# Minibinder substitutions against a Massilia heavy-metal-associated domain

The target was a heavy-metal-associated domain-containing protein from Massilia.

Target sequence: MIHQNLQLAGVLDAAGVAKITKALRAIDGVAEAVASDGASRVGIVYDSDSTSAQEIAAVLERAGYPLHDKPKSGGGCCGACGGSGH

Starting minibinder: MRLLKKEELTPEAVRKQGAMVIFWVNDNAPPGSRTAMRIMRIADRILRIAMRSKDGFSEEDKDEIASNLEEIRDLLEEIES

Predicted starting complex, target first:
């Protein structure tokens, strides 16, 4: 299994800990999520054959707790393909 | 760190225990420690059992997990000494 500490953009409160823990444990292949009130990181243990870091990041974003370290932005991905003029 | 007793073993409790062991070792063991890597392997084993056991453990699973937790306890003492 893979274990990671994921850096969140914000700081968790008690409700946030409960919300993200529940959401992450619902993912098939996630063994456990460890979070603390007042922390800005969450520890996760998961099976890379069943899920991925991208799926986990998507679930966190949906829950309202996106990662600080975004692997890519959603708004500007077409810079290379947009040069045709029309 | 307090490790679960055999009679406390449930899939939920073991998942929590295994994750806490992994992150504690990651935060406290020297980098590249063979003892830490062995703990990680044992924790991975018990987590896989817990993930496959939705409603509870068989007696054989409980014996296996308890033996593995005792080994983890001995290895953790080695790090702390």
């Amino acid at each position: 299994m893979i274990h990671q500490n994921l850096q969140l953009a914000g700081v968790l409160d008690a409700a946030g800990v409960a919300k993200i823990t529940k959401a992450l444990r619902a993912i098939d292949g996630v063994a456990e999520a460890v979070a603390s009130d007042g922390a800005s990181r969450v520890g996760i243990v998961y099976d890379s054959d069943s899920t991925s870091a991208q799926e986990i990041a998507a679930v966190l974003e949906r829950a309202g707790y996106p990662l600080h370290d975004k692997p890519k932005s959603g708004g500007g991905c077409c810079g290379a393909c947009g040069g045709s003029g029309h | 760190m307090r490790l679960l007793k055999k009679e406390e073993l449930t899939p939920e409790a073991v998942r929590k225990q295994g994750a806490m062991v992994i992150f504690w070792v990651n935060d406290n063991a020297p980098p590249g420690s063979r003892t830490a890597m062995r703990i990680m392997r044992i924790a991975d084993r018990i987590l896989r059992i817990a993930m496959r056991s939705k409603d509870g453990f068989s007696e054989e699973d409980k014996d296996e997990i308890a033996s593995n937790l005792e080994e983890i306890r001995d290895l953790l003492e080695e790090i702390e000494s």

All structures and binding outcomes here were computed, and none was checked by experiment.

## 1. Arg15→Met and Leu47→Met

In the starting design, the initial reference, binder Arg15 (helix 1) hydrogen-bonded to the backbone of target Val30 and Ala31, while Leu47 (helix 2) lay against target Met1 and Ala31. With methionine at both positions, the mutant was predicted to be a far looser binder and was dropped. It had no reliable modelled placement. Methionine cannot replace arginine's hydrogen bonds, though either substitution could have been responsible.

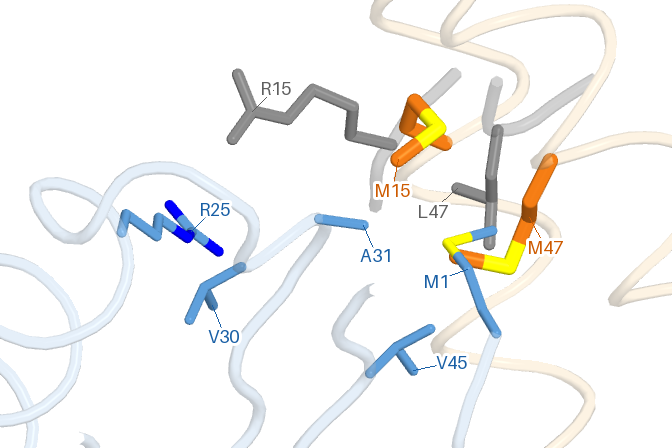
Arg15→Met and Leu47→Met near target Met1, Arg25, Val30, Ala31 and Val45, with old side chains gray, new ones orange and target residues blue. Here and below, any dashes link polar atoms that lie close in one sampled model; only those that persist from model to model count as bonds in the text.

## 2. Asn26→Arg

Binder Asn26, on helix 1, only grazed target His3 and Asn5. The predicted effect of arginine on affinity was beneficial, and this mutant became the reference. Arg26 rested against His3, probably thanks to its longer reach. Binder Asp44 also gained a hydrogen bond to His3, and binder Arg15 settled against target Arg25.

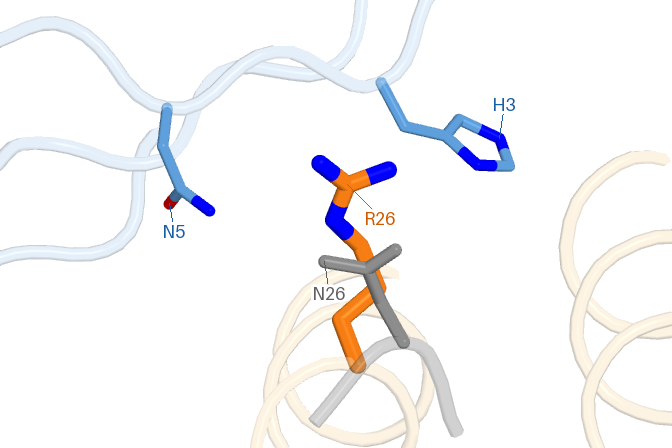
Asn26→Arg beside target His3 and Asn5.

## 3. Asp44→Asn

Binder Asp44, on helix 2, touched target Met1 and hydrogen-bonded to both its backbone and target His3. After the change to asparagine, the binder was expected to bind more loosely, so aspartate stayed. Asn44 kept the His3 bond but lost Met1, suggesting that a charged carboxylate suited the target's N-terminus better than a neutral amide.

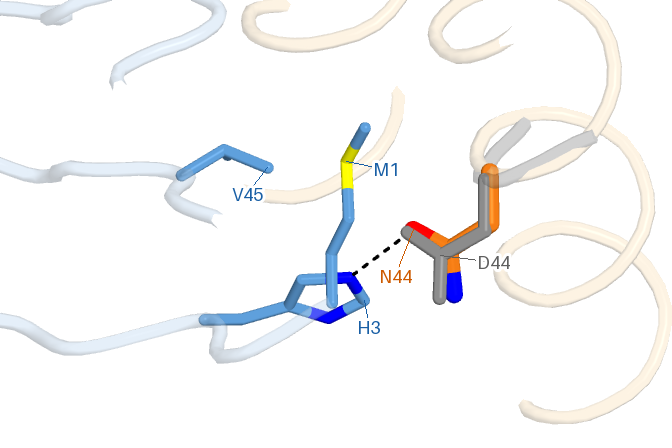
Asp44→Asn with target Met1, His3 and Val45.

## 4. Arg15→Phe

In the reference, binder Arg15 lay against target Arg25 despite their shared positive charge. Phenylalanine gave a much looser predicted binder and was not kept. No dependable bound arrangement emerged. Removing the like-charge pairing was evidently not enough, perhaps because this site needed a flexible, polar side chain.

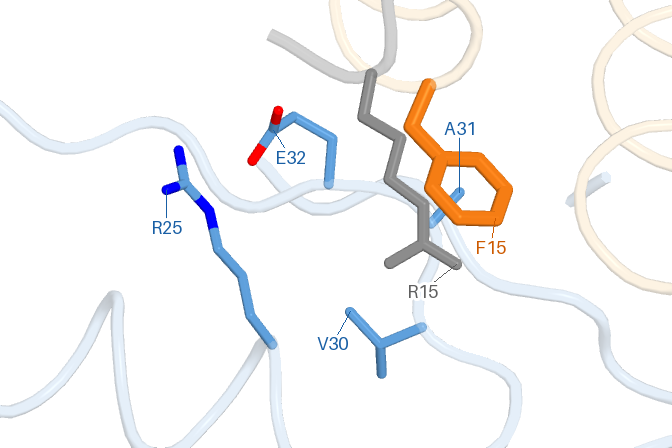
Arg15→Phe near target Arg25, Val30, Ala31 and Glu32.

## 5. Lys16→Tyr and Asp27→Tyr

Both helix 1 residues formed salt bridges, binder Lys16 with target Glu32 and binder Asp27 with target Arg41. The computed effect of the tyrosines on affinity was detrimental, and the reference stood. Tyr16 leaned on Glu32, Tyr27 found no lasting partner, and binder Arg15 left target Arg25. Losing the charge pairs plausibly outweighed the aromatic contact.

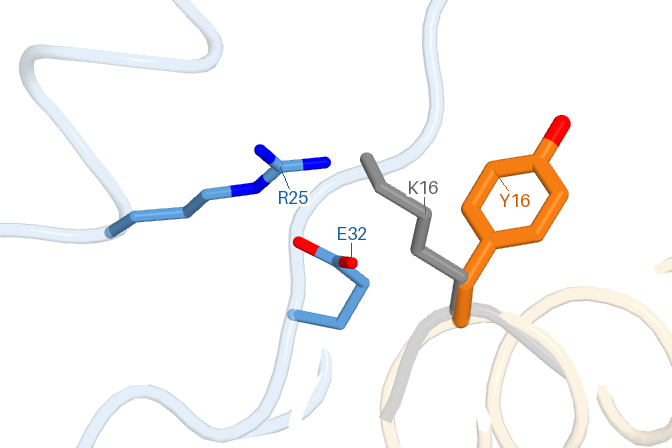
Lys16→Tyr with target Arg25 and Glu32.

## 6. Asp44→Met

Binder Asp44 supplied hydrogen bonds to target His3 and the Met1 backbone. With methionine there, the binder was predicted to bind far more loosely, and the substitution was discarded. Met44 touched both residues but bonded to neither. Binder Arg26 gained a His3 hydrogen bond, Met40 lost His3, and Arg15 shifted from target Arg25 to Ala31. Nonpolar contact seemed a poor replacement for aspartate's bonds.

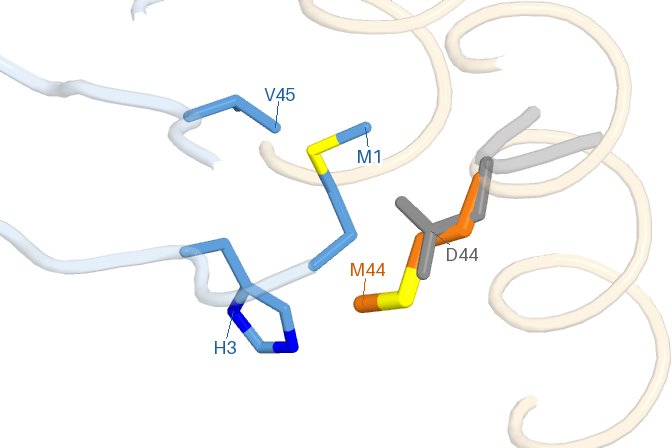
Asp44→Met with target Met1, His3 and Val45.

## 7. Arg15→Tyr and Phe23→Leu

Binder Arg15 adjoined target Arg25, while Phe23, on helix 1, covered a strand surface formed by target His3, Gln4, Asn5, Val34, Gly43, Ile44 and Val45. The mutant was a far weaker predicted binder than the reference and was set aside. Its position on the target was uncertain. Leucine may have underfilled the flat patch, but an aromatic residue at 15 had already been damaging alone.

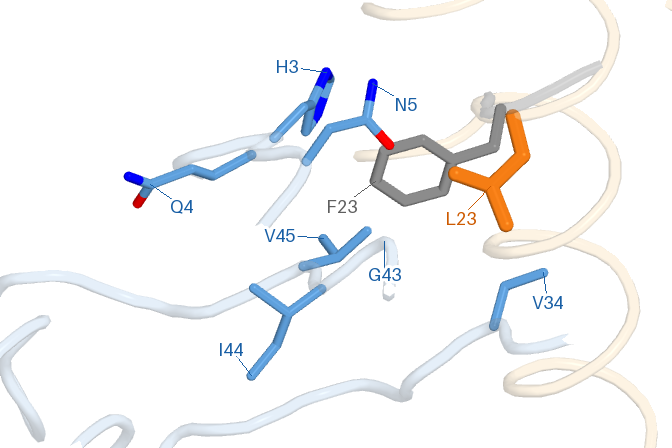
Phe23→Leu, overlaid on the reference pose, with target His3, Gln4, Asn5, Val34, Gly43, Ile44 and Val45.

## 8. Glu7→His and Ile39→Ala

Neither binder Glu7, in a loop, nor Ile39, on helix 2, touched the target consistently. The predicted effect on affinity was favorable, and both substitutions entered the reference. His7 and Ala39 made no stable target contacts either, so the contacts did not explain the gain.

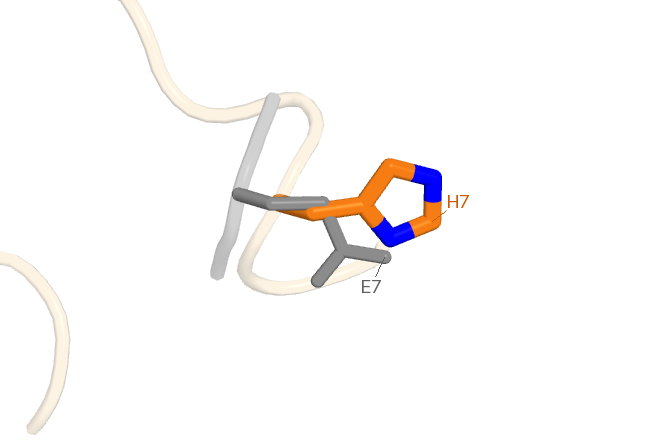
Glu7→His, with no target residue close enough to be drawn.

## 9. Arg15→Phe and Asp27→Asn

Binder Arg15 sat against target Arg25, and binder Asp27 paired with target Arg41. After these substitutions, the binder was expected to bind much more loosely, and neither was retained. No convincing complex was obtained. Asparagine removed the charge needed for the salt bridge, but Phe15 alone could have accounted for the result.

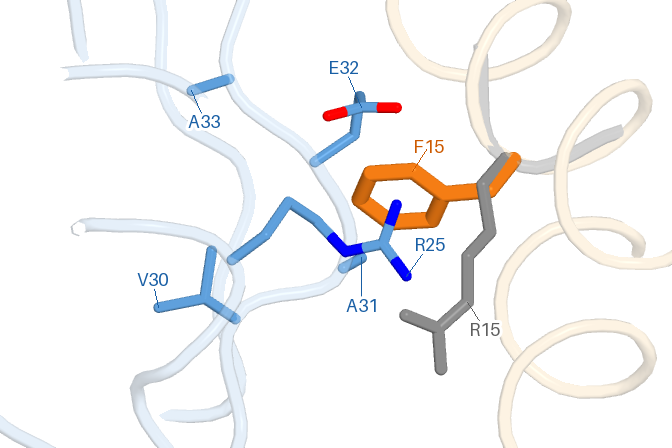
Arg15→Phe, overlaid on the reference pose, with target Arg25, Val30, Ala31, Glu32 and Ala33.

## 10. Asp44→Leu and Arg48→Val

On helix 2, binder Asp44 bonded to target Met1 and His3, while Arg48 touched Met1 and formed a salt bridge with target Asp47. The mutant was modelled as a far looser binder, leaving the reference unchanged. It lacked a trustworthy pose, plausibly because neither nonpolar side chain could supply those polar interactions.

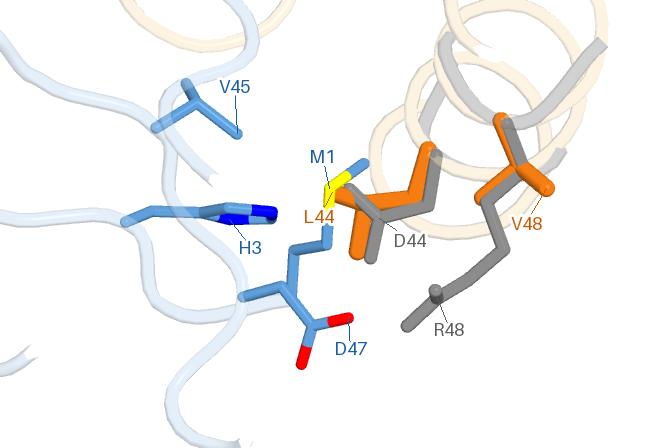
Asp44→Leu and Arg48→Val, overlaid on the reference pose, with target Met1, His3, Val45 and Asp47.

## 11. Arg15→Phe

Binder Arg15 still lay against target Arg25 in the reference carrying His7 and Ala39. The predicted effect of phenylalanine on affinity was strongly detrimental, and arginine remained. Again the binder could not be placed reliably, suggesting that the preference for arginine held in both backgrounds.

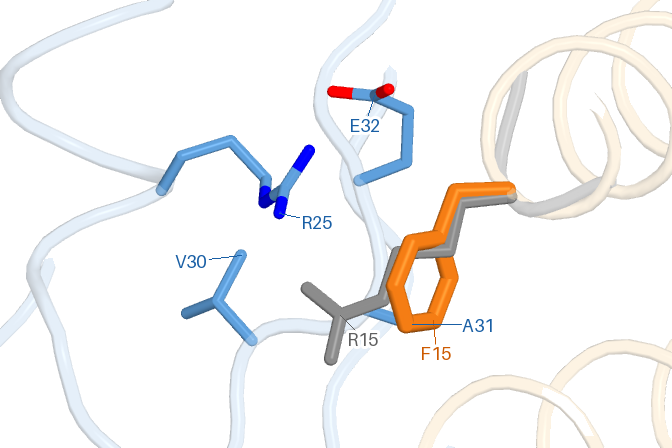
Arg15→Phe, overlaid on the reference pose, with target Arg25, Val30, Ala31 and Glu32.

## 12. Ile22→Met and Phe23→Val

On helix 1, binder Ile22 contacted target His3 and Val45, next to Phe23 on the strand surface. After both were replaced, the binder was predicted to bind far more loosely and was dropped. Met22 touched target Met1 instead, and Val23 reached only His3. Binder Arg15, Asp27 and Met40 also lost target contacts. Valine was probably too small for the patch, although its effect was not isolated.

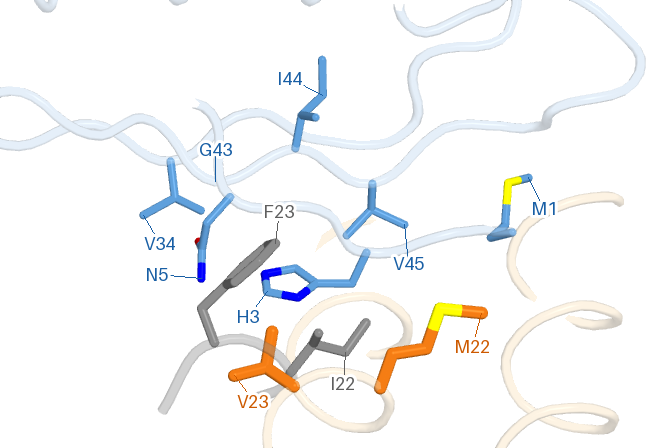
Phe23→Val and Ile22→Met with target Met1, His3, Asn5, Val34, Gly43, Ile44 and Val45.

## 13. Met40→Lys and Leu47→Phe

On helix 2, binder Met40 rested on target His3, and Leu47 on target Met1 and Ala31. This pair gave a much looser predicted binder and was not carried forward. Lys40 kept its contact and Phe47 added target Val45, but binder Arg15, Phe23 and Asp27 lost target Arg25, His3 and Arg41, respectively. The added bulk or charge may have displaced helix 1.

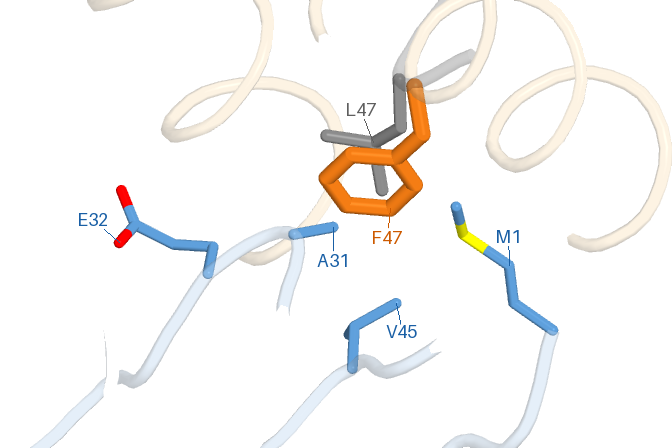
Leu47→Phe with target Met1, Ala31, Glu32 and Val45.

## 14. Ala19→Ile and Leu47→Ala

Binder Ala19, on helix 1, sat against target Glu32, while Leu47 met target Met1 and Ala31. The expected effect on affinity was severely detrimental, so the reference was kept. The mutant's binding mode was unresolved. Isoleucine may have crowded a close fit, alanine may have left a hollow, or both.

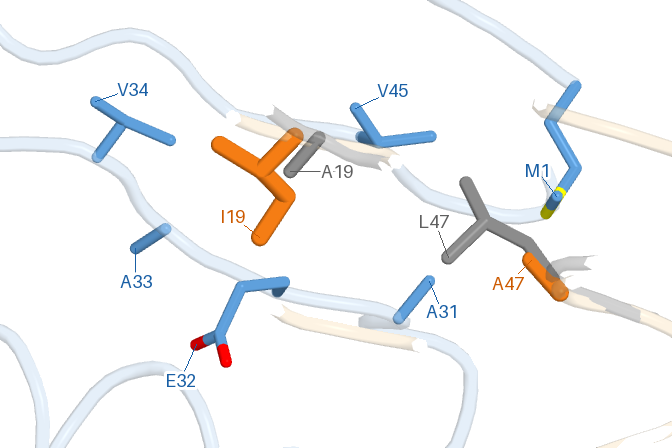
Ala19→Ile and Leu47→Ala, overlaid on the reference pose, with target Met1, Ala31, Glu32, Ala33, Val34 and Val45.

## 15. Arg2→His and Asp44→Glu

Binder Arg2, in a loop, had no regular target partner, whereas Asp44 bonded to target His3 and the Met1 backbone. After the substitutions, the binder was expected to bind more loosely, and both were discarded. His2 made no lasting contact. Glu44 still touched Met1 and bonded to His3, but lost the backbone bond. Binder Arg26 gained hydrogen bonds to His3, while Phe23 lost contact with it. Glutamate's extra length may have spoiled the geometry at Met1.

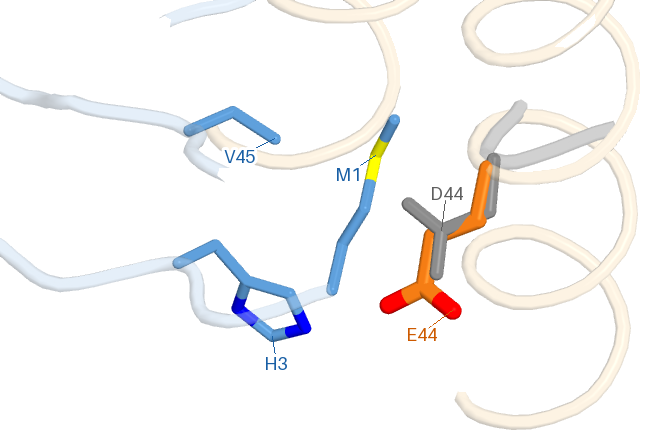
Asp44→Glu with target Met1, His3 and Val45.

## 16. Glu12→Pro and Asp27→Glu

Binder Glu12, on helix 1, formed a salt bridge with target Arg25 and lay near the like-charged target Glu32. Binder Asp27 paired with target Arg41. The mutant was a far looser predicted binder and was not kept. Pro12 had no stable contact, Glu27 only brushed Arg41, and binder Arg15 and Phe23 lost target Arg25 and His3, respectively. The missing salt bridges probably mattered, and proline may also have disturbed the helix.

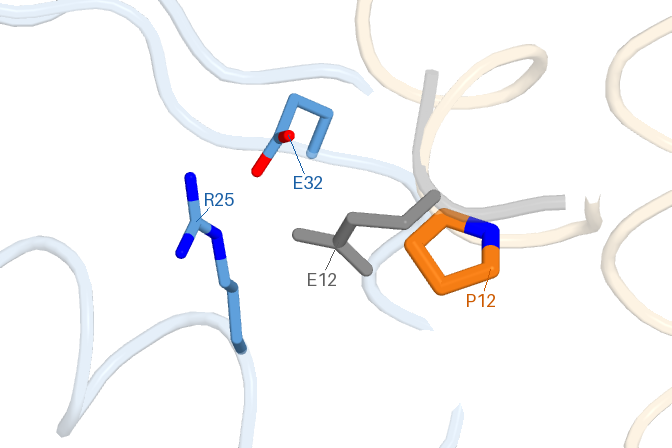
Glu12→Pro with target Arg25 and Glu32.

## 17. Arg26→Lys and Asp27→His

In this reference, binder Arg26 only skimmed target His3 and Asn5, while Asp27 held target Arg41. The computed effect on affinity was strongly unfavorable, and the reference stood. Lys26 hydrogen-bonded to the His3 backbone, but His27 had no steady partner. Binder Lys16 approached the like-charged target Arg25, Arg15 left it, and Phe23 lost His3. The broken Arg41 salt bridge was a plausible cause.

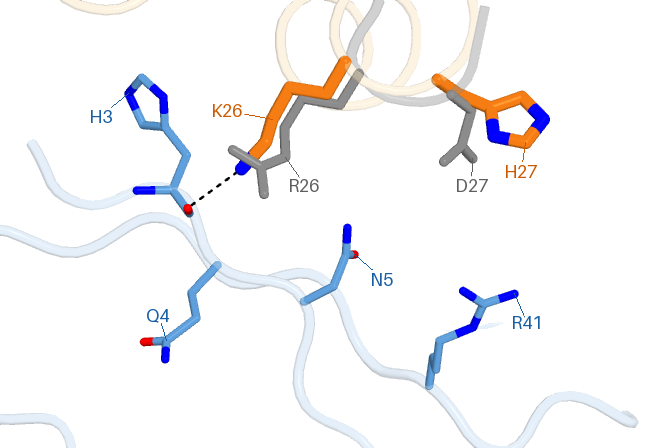
Arg26→Lys and Asp27→His with target His3, Gln4, Asn5 and Arg41.

## 18. Arg26→Lys and Met40→Ala

Binder Arg26 lightly touched target His3 and Asn5, and binder Met40 lay against His3. After these substitutions, the binder was predicted to bind more tightly and became the reference. Lys26 and Ala40 made only glancing contacts, and binder Leu47 lost target Ala31, so the contacts offered no clear explanation. Lysine's presence here did suggest that His27 had been the liability in mutant 17.

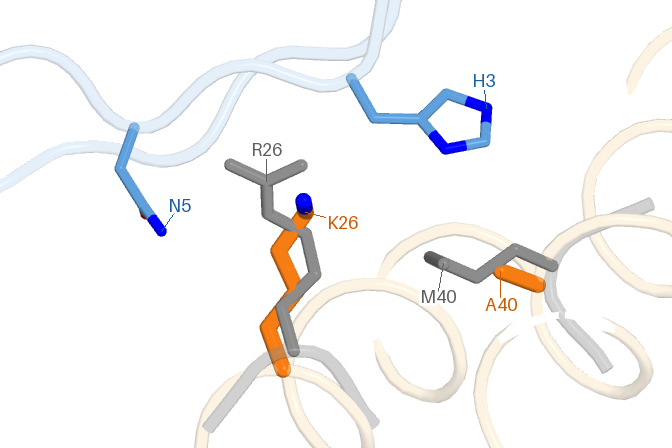
Arg26→Lys and Met40→Ala with target His3 and Asn5.

## The best design and what the target favored

Mutant 18 was the best overall, with a confidently modelled interface and far better predicted binding than the start. It carried Glu7→His, Asn26→Lys, Ile39→Ala and Met40→Ala.

Final sequence: MRLLKKHELTPEAVRKQGAMVIFWVKDNAPPGSRTAMRAARIADRILRIAMRSKDGFSEEDKDEIASNLEEIRDLLEEIES

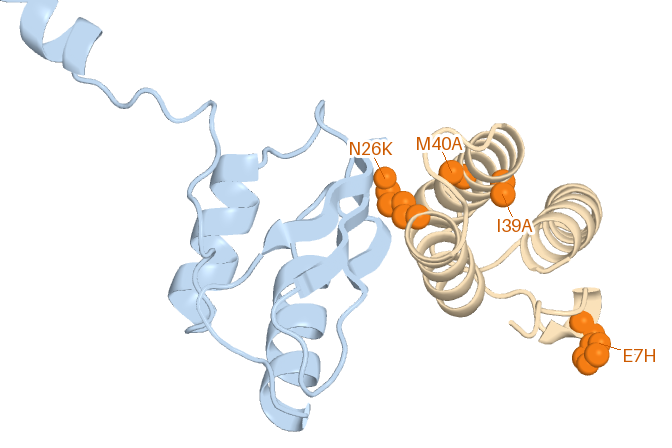
The final complex, with the target pale blue, the binder pale orange and side chains that differ from the start as orange spheres.

The gains came from peripheral positions, while the central contacts were retained. On binder helix 1, the predictions favored a broad aromatic Phe23 over the target's strands, supported by hydrophobic Met20 on target Val34 and Ile22 on target His3, with a small Ala19 against target Glu32. Acidic Glu12 and Asp27 flanked this patch, pairing with target Arg25 and Arg41. A long basic residue was accommodated at 26. Most of these preferences rested on contacts or paired substitutions.

Single substitutions gave firmer support to binder Arg15, despite its like-charged neighbor, and to Asp44, whose short carboxylate bonded to both target His3 and the Met1 backbone. Binder Leu47, Arg48 and Met51 completed the packing around target Met1, and alanine sufficed at 40. The predictions argued against aromatic residues at 15, neutral or longer residues at 44, shrinking Phe23, resizing Leu47, and giving up the salt bridges to the target's arginines.